Redesigning a nanobody against a Streptomyces Zf-HC2 domain-containing protein

Our target was a Zf-HC2 domain-containing protein from Streptomyces: MEIPMVMPPDEPRPESGAYVLGILEPAETADFESHLVTCWICLEEVHSLGEIKRMLDWLLHRRPDPGGHWP

The starting nanobody, numbered sequentially along its chain, was: EVKLVESGGGLVQPGGSLRLSCAASGSISSFLAMGWYRQTPGKQRDLVADITSVGLTRYGDSVKGRFTISRDNTKNTVYLQMNSLKPEDTAVYYCYGKISAENEYWGQGTQVTVSS

The predicted pose of the binder on its target:
Amino acid sequence: MEIPMVMPPDEPRPESGAYVLGILEPAETADFESHLVTCWICLEEVHSLGEIKRMLDWLLHRRPDPGGHWP
Amino acid sequence: EVKLVESGGGLVQPGGSLRLSCAASGSISSFLAMGWYRQTPGKQRDLVADITSVGLTRYGDSVKGRFTISRDNTKNTVYLQMNSLKPEDTAVYYCYGKISAENEYWGQGTQVTVSS
């Protein structure tokens, strides 16, 4: 990937799965979220894994919280 | 074929408010992020605000605290509430929708003019 020399490249981080599953500690979540706003690669991974988790929850007859975080 | 349609621009006095809307139509059902950049003649586009598919938001430094981005969960639509407008906010505001790490769609732009 060719990136302008003015901005350093974002590097993918391994936390996307744990983030989607909601198992990161609060400080780890906040740190990863600050990365997510600057890294499209990680955001795409989180989005894709989130879609997979939603489909698995559907197949296992799980219901999302009635409070409405379902996309 | 995805189309992004902006609306809500116009002429407003300093200190006034406007609300921009951007609606996506076509066959794509979700975006990694949607939001706005703005451009003045002779300058590069600057981030105004965007909102990601997980609800995280970004704001440009010059609009933080004055502009609020939100999205309609029932549609691929985002809104930009622009309060306390200043002459330096005058620009063409372009909606964008990020569909992957490498690809995005852009709207045609809507003019916002802040002048007494």

All structures and all gains or losses in binding were computed predictions, and none was checked by experiment.

The first step gave the binder methionine in place of Leu32, glutamate in place of Asp50 and isoleucine in place of Thr52. Predicted binding was weaker. Leu32 had rested against the target's Leu43, Glu44 and His47, and Thr52 against that same Leu43. The variant could not be placed reliably, so the cause stayed open, and the starting design remained our baseline.

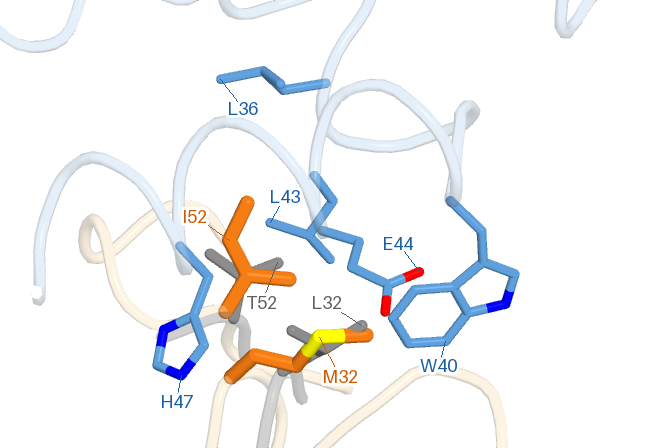
Methionine for Leu32 and isoleucine for Thr52 near target Leu43, Glu44 and His47, with old side chains gray, new ones orange and target residues blue. Dashes in these pictures mark polar contacts in a single prediction; the text goes by what most predictions agree on, which may be fewer bonds.

Next came alanine in place of Ser30, proline in place of Arg58 and arginine in place of Ser100. This underperformed in silico. The binder shifted, bringing its Val54 onto target Leu43, but lost the hydrogen bonds from Ser30 to target His47 and from Arg58 to the backbone of target Val37. Neither alanine nor proline has a side chain that can make such bonds, which may explain the result.

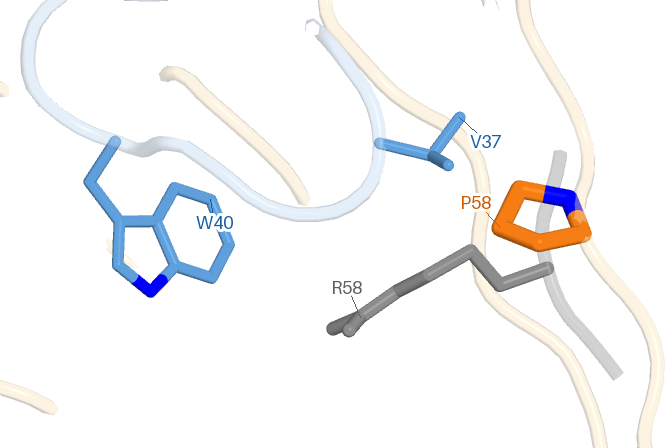
Proline for Arg58, beside target Val37 and Trp40.

Step three tried histidine in place of Ser30, tyrosine in place of Thr52 and leucine in place of Arg58. The predicted effect was negative. No dependable pose emerged, though leucine could not have kept arginine's hydrogen bond, and tyrosine may have crowded target Leu43.

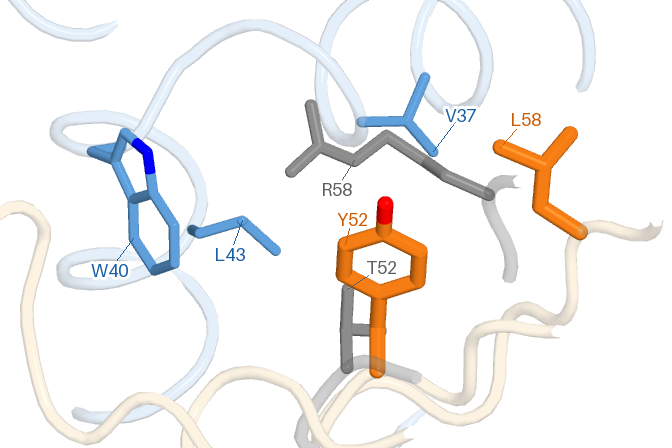
Leucine for Arg58 and tyrosine for Thr52, with target Val37, Trp40 and Leu43.

Step four brought phenylalanine in place of Asp50, isoleucine in place of Val54 and proline in place of Ala101. Predicted affinity increased, and all three entered the baseline. Asp50 had only grazed target Trp40, whereas Phe50 packed against target Val37. Ile54 settled onto the target's Tyr19, Leu43 and Val46, which the shorter valine had scarcely reached. Pro101 lay against target Trp40 and Glu44, giving up alanine's backbone hydrogen bond to that glutamate. Fuller coverage of a hydrophobic surface probably helped, though no single replacement could take the credit.

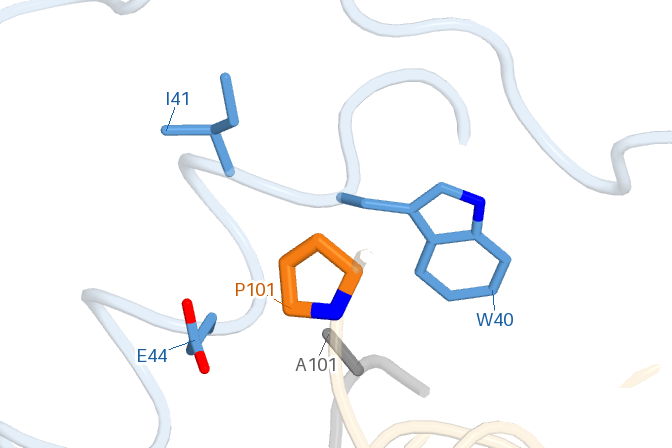
Proline for Ala101, with target Trp40, Ile41 and Glu44.

Then came isoleucine in place of Thr52, serine in place of Ile54, phenylalanine in place of Leu56 and isoleucine in place of Lys98. The variant came out far behind in the prediction. Leu56 had fitted against the target's Glu33, Leu36 and Val37, and Lys98 against its Trp40. The new contacts were uncertain, but a small, polar serine seemed a poor substitute for isoleucine on a greasy patch.

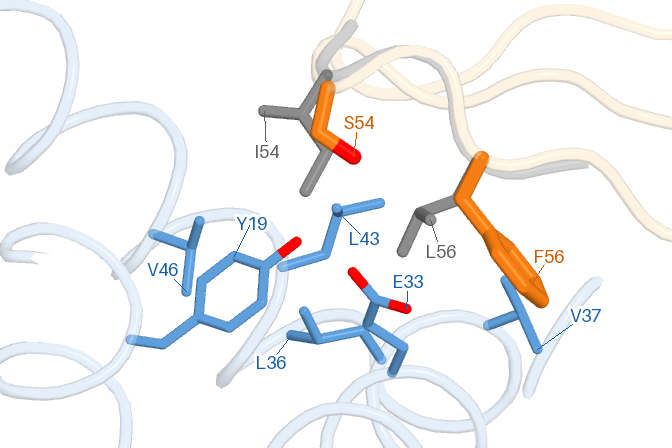
Phenylalanine for Leu56 and serine for Ile54, overlaid on the earlier pose near target Glu33, Leu36, Val37 and Leu43.

With isoleucine in place of Phe50, methionine in place of Arg58 and isoleucine in place of Lys98, predicted binding was much weaker. Phe50 and Arg58 had both held target Val37, while Lys98 met target Trp40. Disturbing both sites may have been too much, although there was no trustworthy structure to show it.

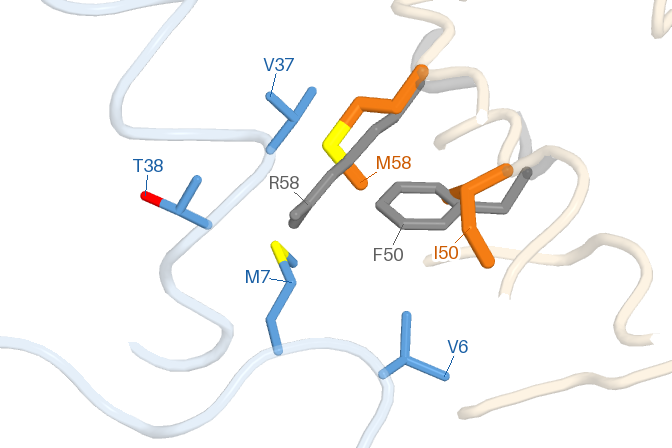
Methionine for Arg58 and isoleucine for Phe50, superimposed on the earlier pose by target Val37 and Thr38.

Step seven put aspartate in place of Phe50, valine in place of Ile54 and aspartate in place of Gly55. Predicted affinity decreased. The two reversions traded packing on the target's Val37, Tyr19, Leu43 and Val46 for glancing contacts. Asp55 found no steady partner, so lost packing was the likelier cause.

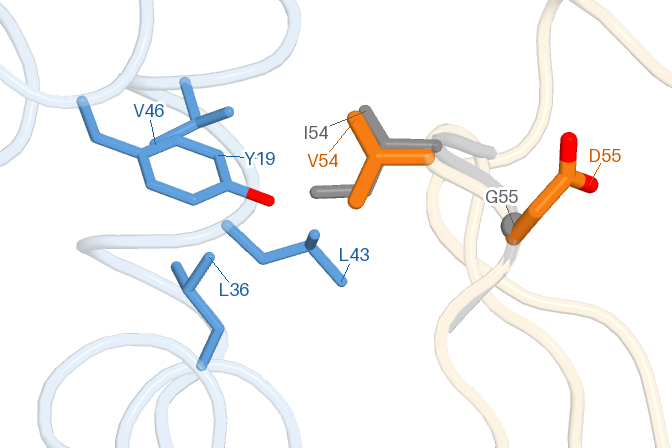
Valine for Ile54 and aspartate for Gly55, with target Tyr19, Leu43 and Val46.

The following step used methionine in place of Thr52, tyrosine in place of Ile54 and glutamine in place of Pro101. It underperformed badly in silico. The old residues had covered the target around Leu43 and Trp40. Each replacement was larger, so crowding was plausible, but the binder's position was unresolved.

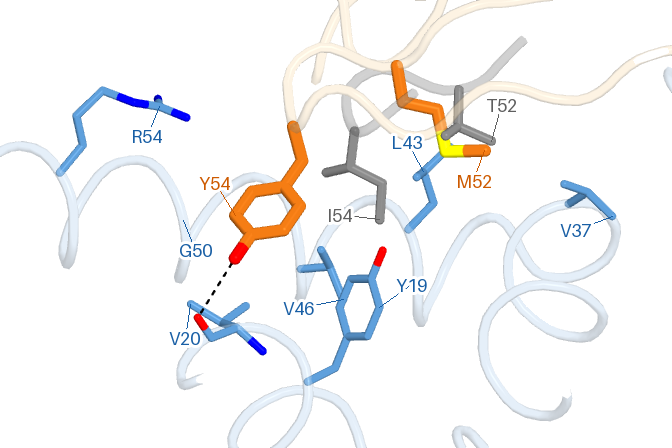
Tyrosine for Ile54 and methionine for Thr52, near target Tyr19, Leu43 and Val46.

Step nine introduced isoleucine in place of Ser53, aspartate in place of Gly55 and threonine in place of Asn103. It came out ahead in the prediction and became the baseline. Ser53 had hydrogen-bonded to target His47, and Ile53 packed against it instead; a histidine ring can accept either kind of partner. Positions 55 and 103 made no lasting target contact before or after, while binder Leu32 and Ile54 lost their packing on target His47 and Val46, respectively. The contacts thus explained the gain only in part.

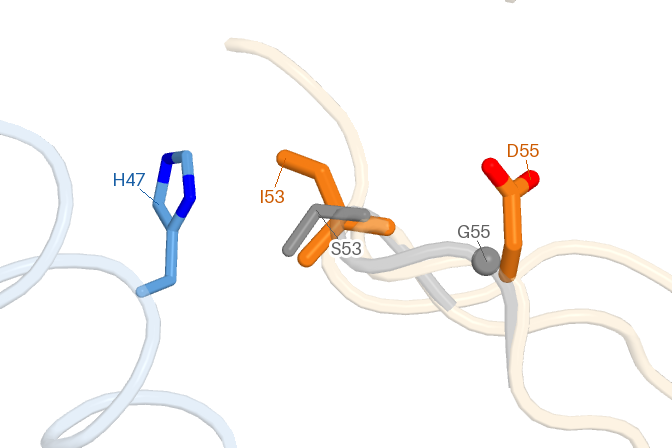
Isoleucine for Ser53 and aspartate for Gly55, with target His47.

Step ten changed the binder's CDR3 loop, with tryptophan in place of Tyr96, arginine in place of Lys98, leucine in place of Ile99 and threonine in place of Ser100. The predicted effect was positive, and all four were carried forward. Trp96 and Arg98 stayed on target Trp40, tyrosine's contact with target Val6 disappeared, and the other two had no stable partner. A broader ring and a flat, charged guanidinium group may suit a tryptophan neighbour, but no new contact accounted for the improvement.

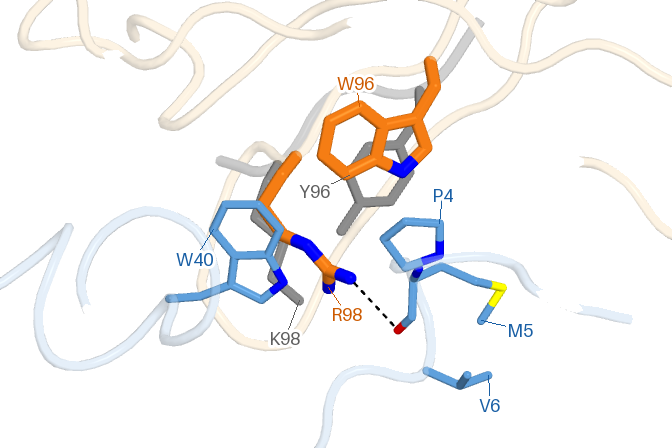
Tryptophan for Tyr96 and arginine for Lys98, near target Met5, Val6 and Trp40.

Next were asparagine in place of Leu32, tryptophan in place of Leu56 and phenylalanine in place of Pro101. Predicted affinity decreased sharply. Leu32 had touched target Glu44, and Pro101 had nestled against target Trp40, Ile41 and Glu44. No convincing complex formed in the model; perhaps the large rings overfilled spaces that suited leucine and proline.

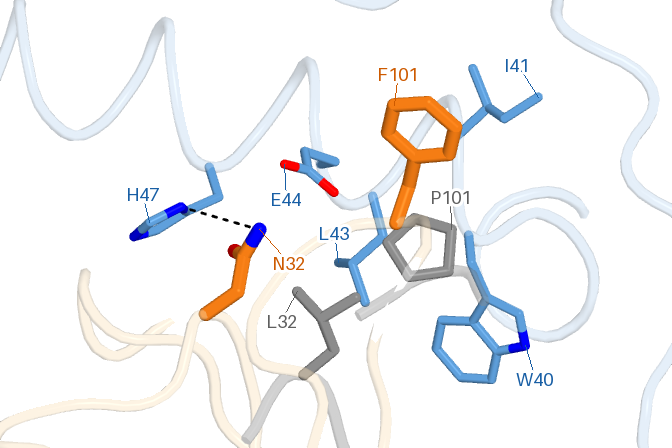
Phenylalanine for Pro101 and asparagine for Leu32, with target Trp40, Ile41 and Glu44.

Step twelve set lysine in place of each of Leu32, Leu56 and Pro101, and histidine in place of Glu104. The predicted effect was strongly negative. Those three nonpolar residues had each touched a target glutamate, Glu33 or Glu44. The new arrangement was uncertain, but the result suggested that a nearby opposite charge could not make up for lost packing.

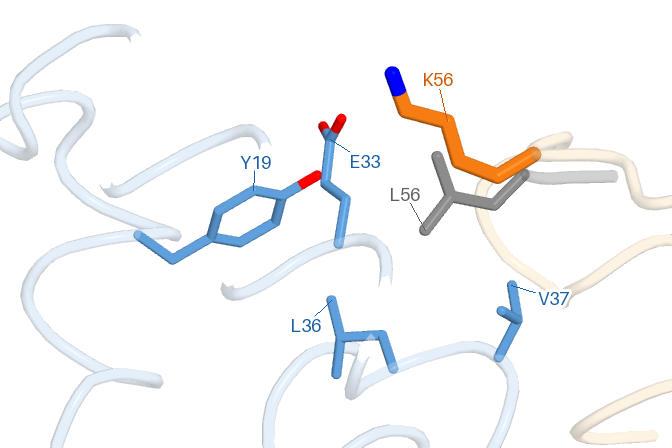
Lysine for Leu56, laid over the earlier pose beside target Glu33, Leu36 and Val37.

Another step combined lysine in place of Leu32, threonine in place of Ile54, isoleucine in place of Leu56 and serine in place of Arg98. It fell well behind the baseline in the prediction. With no reliable pose, we could only suspect that the shorter side chains at 54 and 98 uncovered the target's Leu43, Val46 and Trp40.

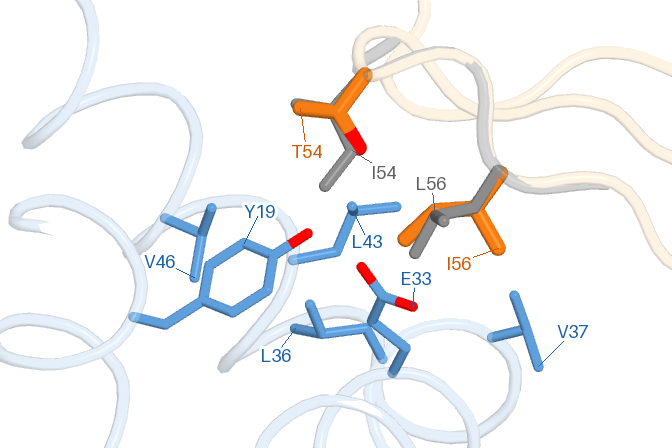
Isoleucine for Leu56 and threonine for Ile54, overlaid on the earlier pose near target Leu36, Val37, Leu43 and Val46.

Step fourteen had tyrosine in place of both Phe50 and Leu56, and serine in place of both Ile53 and Thr57. Predicted binding was far weaker. Tyr50 gained a hydrogen bond to the backbone of target Val37, and Tyr56 one to target Glu33. Yet position 56 stopped packing on target Leu36 and Val37, and position 53 left target His47. Apparently neither the new bonds, which compete with water, nor fresh contacts from Ile54 to target Leu36 and Arg58 to target Thr38 repaid those losses.

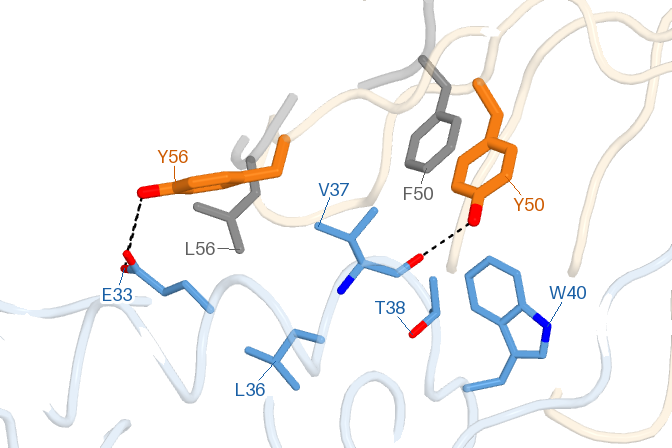
Tyrosines for Leu56 and Phe50, with target Glu33, Leu36, Val37 and Trp40.

Then came tyrosine in place of Phe50, valine in place of Ile53, serine in place of Ile54 and isoleucine in place of Leu56. This underperformed by a wide margin in silico. Its contacts could not be assigned, but trimming both isoleucines plausibly withdrew nonpolar surface from the target's His47, Leu43 and Val46.

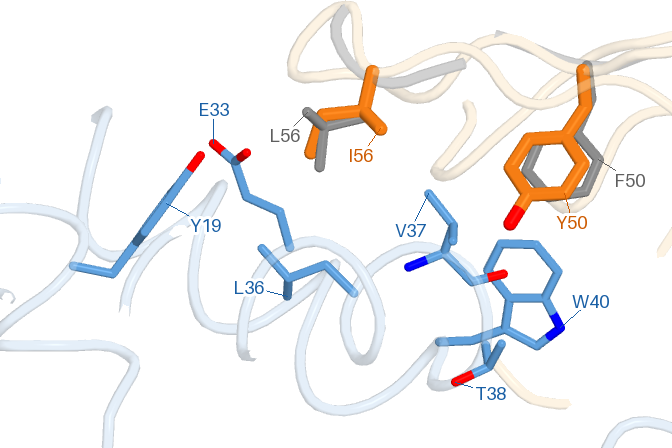
Isoleucine for Leu56 and tyrosine for Phe50, superimposed on the earlier pose by target Leu36, Val37 and Trp40.

Step sixteen tried valine in place of Ile53, phenylalanine in place of Arg98 and aspartate in place of Glu104. Predicted affinity decreased greatly. Ile53 had leaned on target His47 and Arg98 on target Trp40, while Glu104 had no consistent target contact. A rigid ring may not have fitted where flexible arginine did, but the pose was too doubtful to tell.

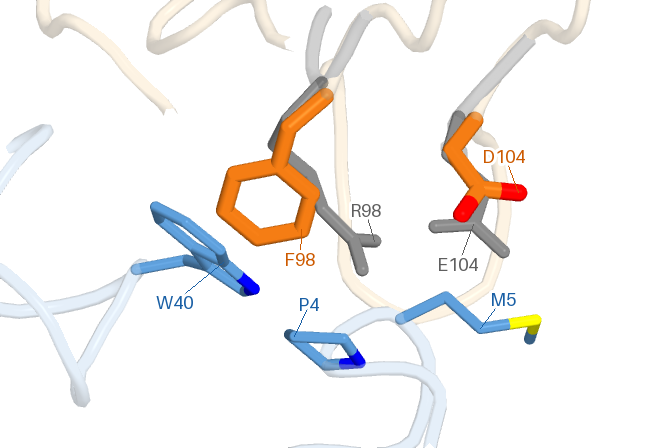
Phenylalanine for Arg98 and aspartate for Glu104, laid over the earlier pose near target Pro4, Met5 and Trp40.

The best design therefore combined the replacements from steps four, nine and ten, and it far outperformed the start in silico: EVKLVESGGGLVQPGGSLRLSCAASGSISSFLAMGWYRQTPGKQRDLVAFITIIDLTRYGDSVKGRFTISRDNTKNTVYLQMNSLKPEDTAVYYCWGRLTPETEYWGQGTQVTVSS

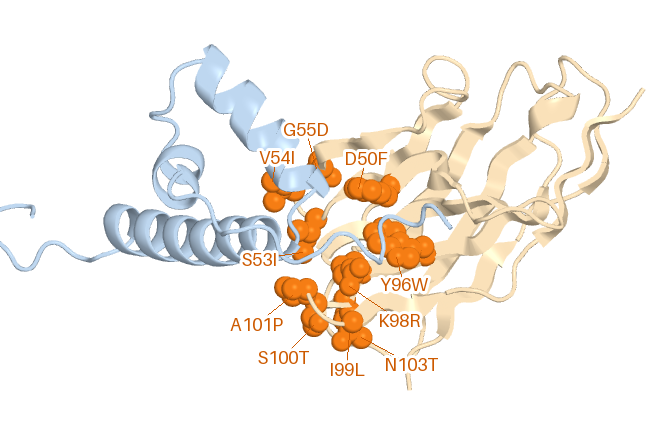
The final complex, with the target pale blue, the binder pale orange and side chains that differ from the start as orange spheres.

So what did this target want? The predictions favored mostly nonpolar packing across its helical surface. Target Trp40 was surrounded by the binder's small Ala33, aromatic Phe50 and Trp96, long Arg98 and compact Pro101. Target Val37 was held by Phe50, Leu56 and Arg58, whose side chain also hydrogen-bonded to its backbone. Further along, the binder's modest Thr52 and aliphatic Leu32, Ile53 and Ile54 covered the target's Leu43, Glu44, Val46 and His47.

The predictions disfavored combinations that shrank the binder's Ile53 or Ile54, enlarged Thr52 or Pro101, or replaced Leu32, Phe50, Leu56, Arg58 or Arg98. Because replacements always came in groups, each preference remained an inference. Overall, the models favored keeping well-fitted hydrophobic contacts over trading them for extra charges or hydrogen bonds.